Q: The target is a ClpX-type ZB domain-containing protein from Phycisphaerae.

Target sequence: MNEENATPQDFLCDFCEACWGEDRPMVEGHRGSLICGRCLTLAFDALWNRGQGVPRPETEVCIMCLSPNDDPVWISPARDTARICKRCAKQSAVMLERDKDCGWKRPML

Starting nanobody, numbered sequentially along the chain: QLQLVESGGGLVQAGGSMRLSCAASRNIGSYLFGWHRQAPGKQRELVAKIGSYRAYDADSVKGRFTISRDNTKNTVYLQMNSLKVEDTAVYYCAAVRLSSSKSYWGQGTQVTVSS

A model of the two together, with the target as the first chain:
Amino acid sequence: MNEENATPQDFLCDFCEACWGEDRPMVEGHRGSLICGRCLTLAFDALWNRGQGVPRPETEVCIMCLSPNDDPVWISPARDTARICKRCAKQSAVMLERDKDCGWKRPML
Amino acid sequence: QLQLVESGGGLVQAGGSMRLSCAASRNIGSYLFGWHRQAPGKQRELVAKIGSYRAYDADSVKGRFTISRDNTKNTVYLQMNSLKVEDTAVYYCAAVRLSSSKSYWGQGTQVTVSS
């Protein structure tokens, strides 16, 4: 009998607050921050496909790497304190695509 | 297919310490781990979790419990200090891989804190 207990809502996306699940894989950043696949699709598309990243506010950092690097960021429309830099969006996409149990693919133009 | 076996539970006096172990059947490098507990008549609650970079402990145990991992031994630990009667519960180890939908649970180990 294949019984798998549902994980409690212990894993929420820091960009949209949606729960981890079958259709919502996630990537862990520094200090346990999470971006889900749906937010990653939007971030990757904006940052890598359309060149629509914005300058990082001087006093704020990418919540995935917590680094004050000069990369443009994507700011979540659902939570304006959640931002991801261009390099972290790429690293996250690579991580999800390399997992053979995950069907997530980066968006293409 | 990942199997988890908890050990280290038992009876302990209030104020005491105990370390739980969670042995995994294979390499744990791609997994995040949590310790959950379920007291009689209560819902199961997360008490600590650990990813690749840092650990988190729940407010109910803040500062008293420390989760750690040893990837070379495929084992996750929960160090429990300053134990209280309210910490009495069955403790479960759980593993998840966030890039998939699968989670895995051990059978649990009983911790009983006596006054």
């Amino acid at each position: 009998m294949n019984e798998e207990n549902a994980t409690p809502q212990d894993f929420l996306c820091d960009f949209c607050e949606a729960c981890w699940g079958e259709d919502r894989p996630m990537v862990e950043g520094h200090r346990g921050s999470l971006i889900c696949g749906r937010c990653l699709t939007l971030a990757f598309d904006a940052l890598w496909n359309r060149g629509q990243g914005v300058p990082r506010p001087e006093t704020e950092v990418c919540i995935m790497c917590l680094s004050p690097n000069d990369d443009p960021v994507w700011i979540s429309p659902a939570r304006d304190t959640a931002r991801i830099c261009k390099r972290c969006a790429k690293q996250s996409a690579v991580m999800l695509e390399r997992d053979k149990d995950c069907g997530w693919k980066r968006p293409m133009l | 297919q990942l199997q988890l076996v908890e050990s280290g539970g038992g009876l302990v006096q209030a104020g005491g310490s105990m370390r739980l172990s969670c042995a995994a059947s294979r390499n744990i490098g791609s997994y995040l781990f949590g310790w959950h507990r379920q007291a009689p008549g209560k819902q199961r609650e997360l008490v600590a979790k650990i990813g690749s970079y840092r650990a988190y402990d729940a407010d109910s145990v803040k500062g008293r419990f420390t989760i750690s991992r040893d990837n070379t031994k495929n084992t996750v630990y929960l160090q429990m200090n300053s134990l209280k009667v309210e910490d009495t519960a069955v403790y479960y180890c759980a593993a998840v891989r966030l890039s998939s939908s699968k989670s895995y649970w051990g059978q649990g180990t009983q911790v009983t804190v006596s006054s």

A: Every structure and binding effect discussed here is computed, not measured.

Q: What does S52Y/L98I do to the starting nanobody?

A: Binder S52 makes a backbone hydrogen bond to target E28, while binder L98 rests against target F11, W20 and M26, hydrogen bonding to the latter two through its backbone. The mutant is computed to be unfavorable, so the starting design remains the template. No reliable binding pose emerges, leaving the cause open.

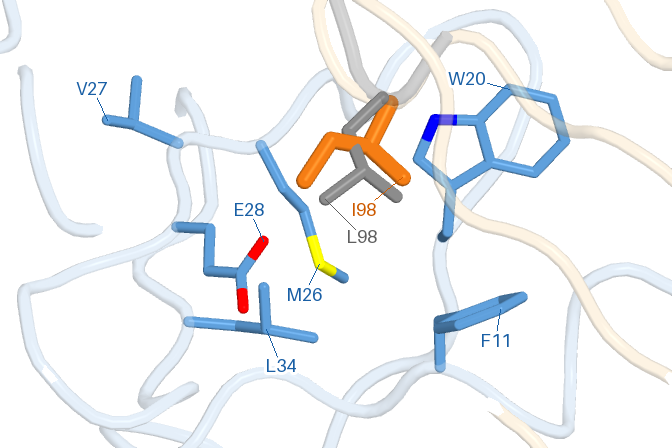
L98I near target F11, W20 and M26, with the old side chain gray, the new one orange and target residues blue. In every panel, a dashed line is a polar contact in that particular model; only those that persist from model to model count as bonds in the text.

Q: How about R54T/L98Y/S99G?

A: Binder R54 lies against the like-charged target R31, binder L98 meets the hydrophobic patch around target W20, and binder S99 hydrogen bonds to target D99. This is a large predicted loss, with no dependable pose. Any relief of charge repulsion may be outweighed by tyrosine's bulk or the missing serine hydroxyl.

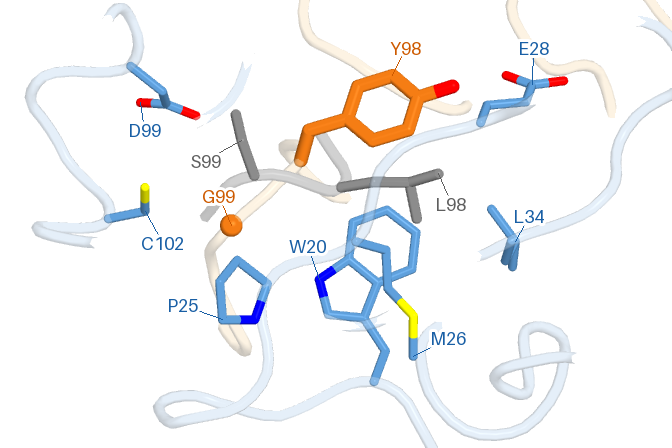
L98Y and S99G beside target W20, M26 and D99.

Q: And R54Q/S99W?

A: These again replace the binder residues facing target R31 and D99. The mutant is inferior by the score. Its placement is uncertain, but tryptophan may be too large for the serine's site.

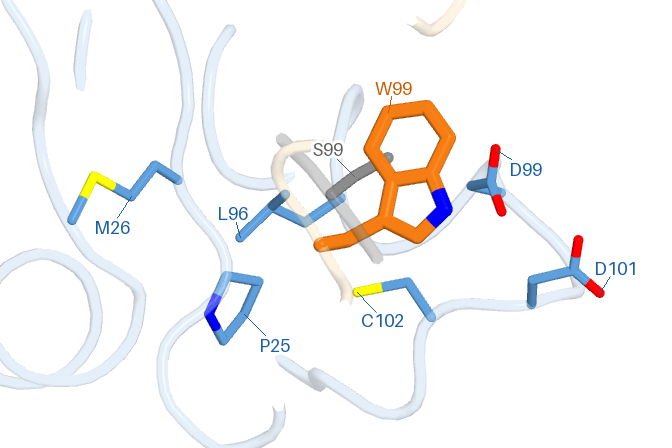
S99W among target L96, D99, D101 and C102.

Q: What happens with L32F/S101G?

A: Binder L32, in CDR1, only grazes target F11 and E28, and binder S101, in CDR3, touches target E22. The pair is computed to be favorable and becomes the template. Binder F32 now packs against target F11, E28 and L34, while G101 lightly brushes target P8 and W20. The pose shifts: binder K49 reaches target F11, binder V96 trades target W20 for T7 and P8, and binder R97 loses its salt bridge to target D101. The aromatic ring plausibly fills space that leucine leaves empty, though glycine may also help CDR3 settle.

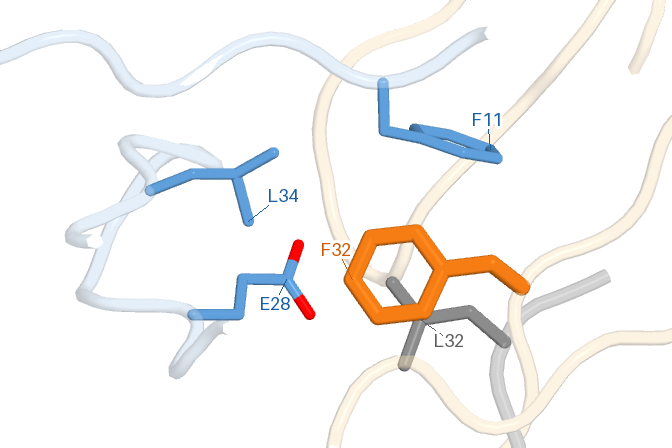
L32F with target F11, E28 and L34.

Q: On that template, what does Y53R/L98P do?

A: Binder Y53, in CDR2, lies along target E28, H30, R31 and G32, and binder L98 now contacts target P8, F11, W20, M26 and L34. The result is a predicted loss. R53 only skims target R31 and G32, and P98 retains just the backbone hydrogen bond with target M26. In this setting, the lost packing seems to go uncompensated.

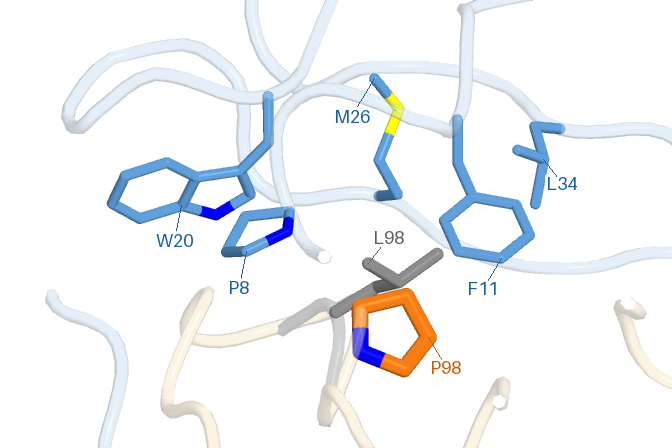
L98P near target P8, F11, W20, M26 and L34.

Q: What about S100I/Y104T in CDR3?

A: Binder S100 touches target D101, while binder Y104 has no lasting contact. The prediction is essentially unchanged, and the template stays. I100 adds contact with target C102, and binder R97 replaces binder K102 in a salt bridge to target D101, but binder L98 loses its packing against target W20. These shifts may cancel out.

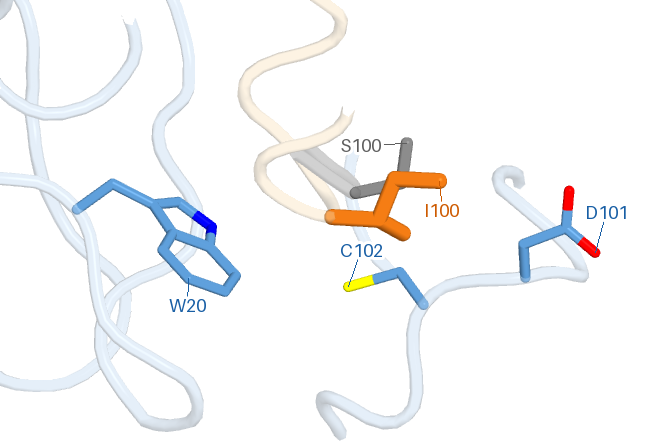
S100I beside target W20, D101 and C102.

Q: How does F32V/L98Y fare?

A: Both original binder residues press on target F11 and L34, among other neighbors. The mutant is far inferior by the score and has no trustworthy pose. Shrinking one side chain and enlarging the other may spoil the fit to their shared hydrophobic patch.

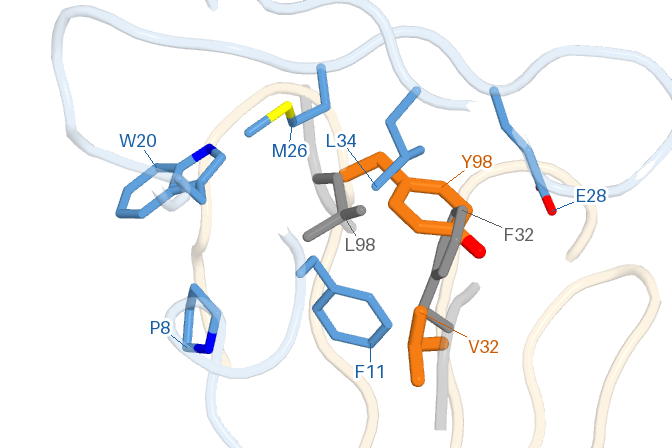
F32V and L98Y around target F11, W20, M26 and L34.

Q: And K102R/S103K?

A: Binder K102 forms a salt bridge with target D101, and binder S103 makes no consistent contact. The change is computed to be strongly unfavorable. No pose is reliable, and since arginine preserves the charge, the old contacts offer little explanation.

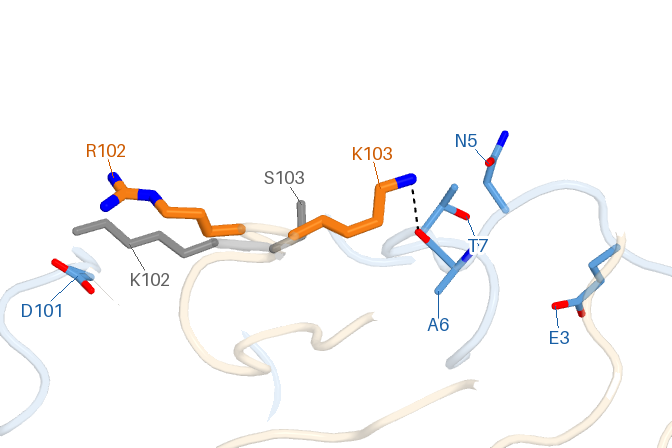
K102R and S103K with target N5, T7 and D101.

Q: What comes of V96L/R97H?

A: Binder V96 nestles against target T7, P8 and F11, while binder R97 has only marginal contact with target D99. A large predicted loss follows, without a well-defined pose. Leucine may crowd the valine's site, or the mostly neutral histidine may suit the nearby aspartates less well than arginine.

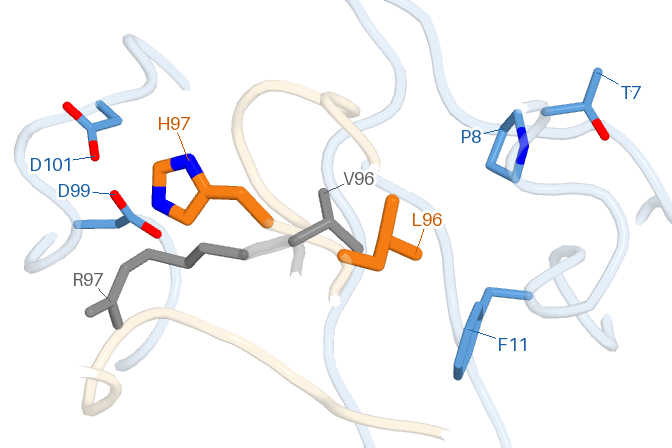
V96L and R97H near target T7, P8, F11, D99 and D101.

Q: What is the effect of A94T/L98F?

A: Binder A94 just reaches target T7, and binder L98 occupies the hydrophobic patch. This mutant is computed to be unfavorable. T94 adds no contact, while F98 keeps the backbone bond with target M26 but loses leucine's packing. Binder F32 also slips off target E28, suggesting that a rigid ring fits poorly at 98.

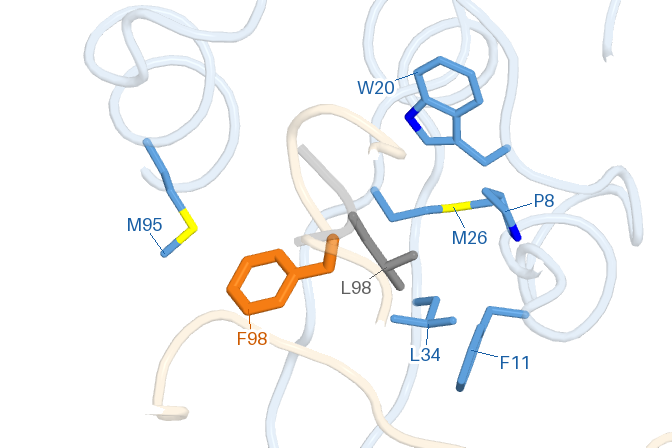
L98F among target F11, W20, M26 and L34.

Q: How about S52L/L98P/S99T?

A: Binder S52 hydrogen bonds to target E28, binder L98 covers the patch around target M26, and binder S99 bonds to target D99. Together the mutations give a large predicted gain, making this the template. L52 keeps the backbone bond to target E28 and packs against it, and P98 holds only the backbone bond with target M26. T99 preserves the bond to target D99, adding a backbone bond to target W20 and contact with target C102.

Proline also appears in the unfavorable Y53R/L98P, so its value probably depends on its partners. Here it may shape the loop so that threonine can use both its hydroxyl and its methyl group, but no single mutation can take the credit.

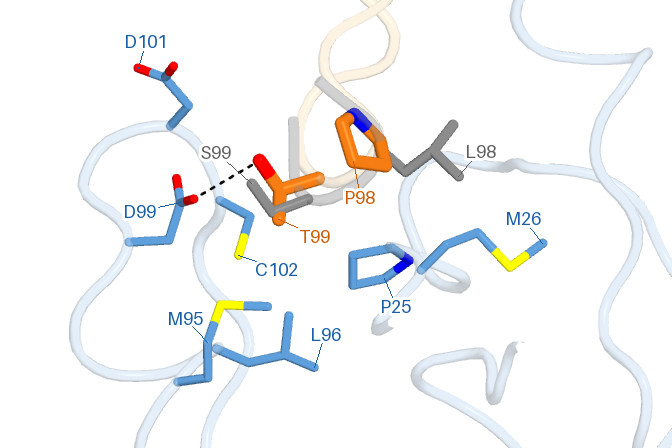
L98P and S99T beside target M26, L96, D99 and C102.

Q: From there, what does G51S/P98V do?

A: Binder G51 sits at the edge of target F11 and E28, and binder P98 pairs with the backbone of target M26. By the score, the mutant is far inferior. S51 gains a hydrogen bond to target E28, but V98 bonds to target W20 instead of M26, and binder T99 loses its links to target W20 and C102. Removing proline may unsettle CDR3.

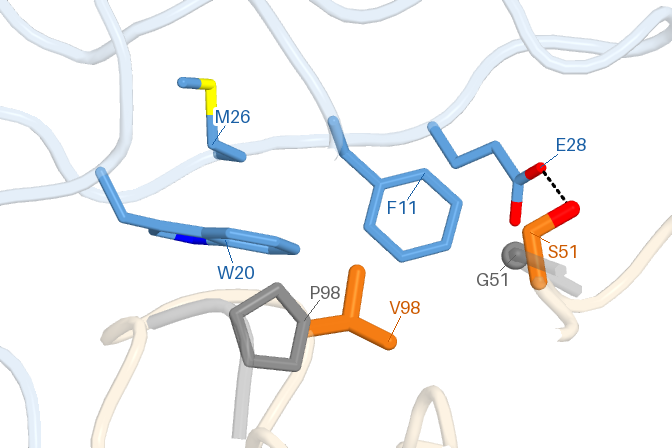
G51S and P98V with target F11, W20, M26 and E28.

Q: And T99S/S103R?

A: Binder T99 engages target W20, D99 and C102, while binder S103 brushes target T7 and P8. The pair is computed to be highly unfavorable. S99 holds on to target D99 alone. R103 forms a salt bridge with target D10 and touches target W20, but binder V96 leaves target T7 and P8. The new charge pair apparently cannot repay the lost packing.

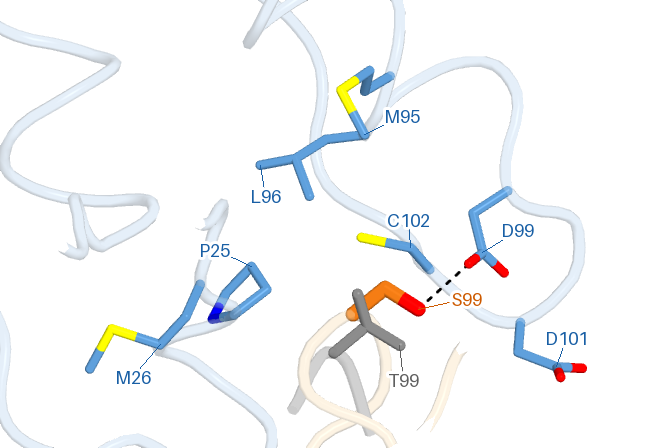
T99S near target M26, D99 and C102.

Q: What happens with A95S/T99H?

A: Binder A95 scarcely meets target T7, and binder T99 spans target W20, D99 and C102. The predicted loss is large. S95 remains peripheral. H99 still hydrogen bonds to target D99 and reaches target M95 and L96, but gives up W20 and C102. Bonding to the aspartate alone seems insufficient to replace threonine.

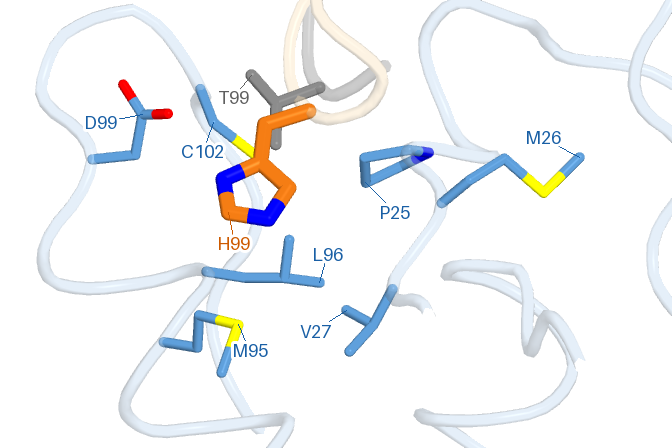
T99H among target M95, L96, D99 and C102.

Q: What about G51T/Y53R?

A: Binder G51 makes faint contact with target F11 and E28, while binder Y53 lies along target E28, G29 and H30, with a backbone bond to E28. This mutant is superior by the score and takes over as the template. T51 packs against target F11 and hydrogen bonds to target E28. R53 keeps the backbone bond, contacts target E28, H30, R31 and G32, and hydrogen bonds to the backbone of target G29 and H30.

Threonine offers a methyl group that the earlier serine at 51 lacks, and arginine's donors suit exposed backbone carbonyls. Since Y53R makes little contact in its earlier setting, the surrounding mutations probably help position it.

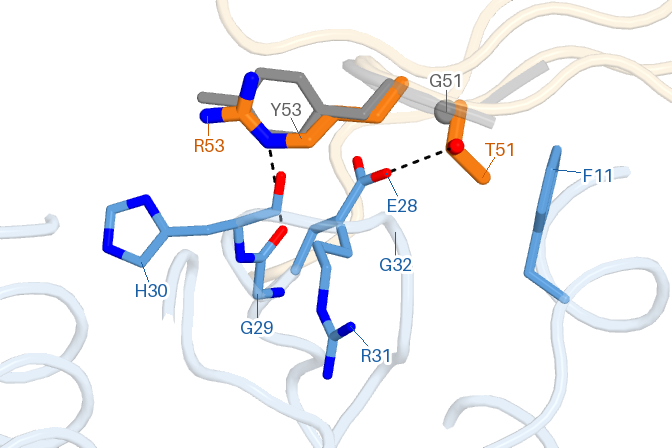
G51T and Y53R beside target F11, E28, G29, H30 and R31.

Q: How does F32L/L52Y/R54K compare?

A: Binder F32 contacts target F11, E28 and L34, binder L52 leans on target E28, and binder R54 bonds to the backbone of target R31. The combination is computed to be strongly unfavorable. L32 retains only target F11, Y52 keeps its backbone bond without the packing, and K54 touches target G32 but lacks the hydrogen bond. Each position sheds something, so the cost may be shared.

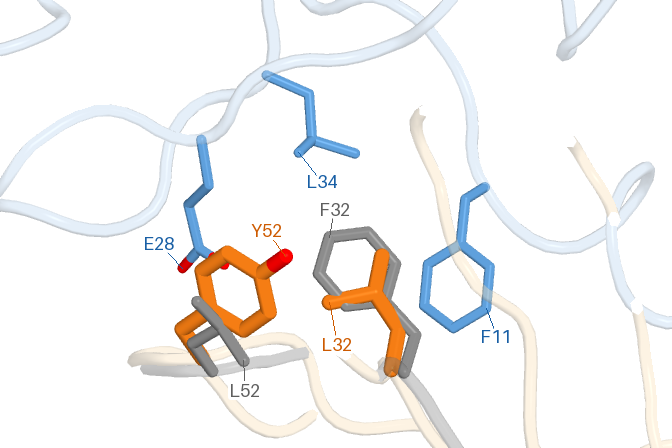
F32L and L52Y with target F11, E28 and L34.

Q: And I50L/P98Y/T99I?

A: Binder I50 grazes target F11, binder P98 bonds with target M26, and binder T99 bonds to target W20 and D99. The outcome is a large predicted loss. L50 changes little, and Y98 packs against target M26 but moves its backbone bond to target W20. I99 still touches target D99 and C102 without either hydrogen bond, and several CDR2 contacts disappear. Losing both proline's constraint and threonine's hydroxyl is a plausible cause.

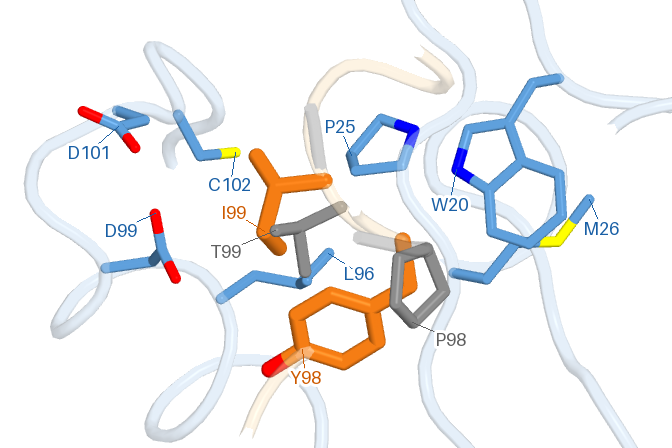
P98Y and T99I near target W20, M26, D99 and C102.

Q: Which design comes out best overall?

A: It is the template carrying L32F/G51T/S52L/Y53R/L98P/S99T/S101G, a large predicted gain over the start, with a confidently modelled interface.

Its sequence: QLQLVESGGGLVQAGGSMRLSCAASRNIGSYFFGWHRQAPGKQRELVAKITLRRAYDADSVKGRFTISRDNTKNTVYLQMNSLKVEDTAVYYCAAVRPTSGKSYWGQGTQVTVSS

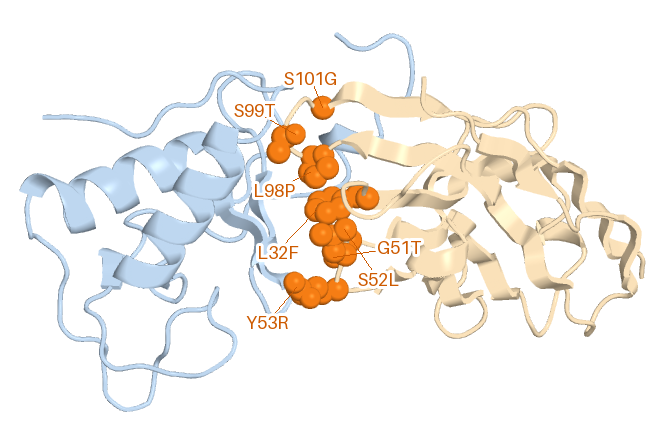
The final complex, with the target pale blue, the binder pale orange and side chains that differ from the start as orange spheres.

Q: So what does this target want from a binder?

A: The predictions favor packing around target F11, supplied by an aromatic binder F32 and compact T51 and V96. Along target E28 to G32, they favor a hydroxyl at binder 51, leucine at 52, and arginines at 53 and 54 that hydrogen bond to the target backbone. In CDR3, they favor binder R97 pairing with target D99 and D101, binder P98 meeting the backbone of target M26, and binder T99 combining hydrogen bonds to target W20 and D99 with packing against C102.

They disfavor mutants with aromatic residues at binder 52 or 98, smaller side chains at 32, or replacements for threonine at 99, even when new contacts appear. Because the mutations always come in groups, these preferences apply to combinations, especially for binder P98 and R53, which feature in both predicted gains and losses.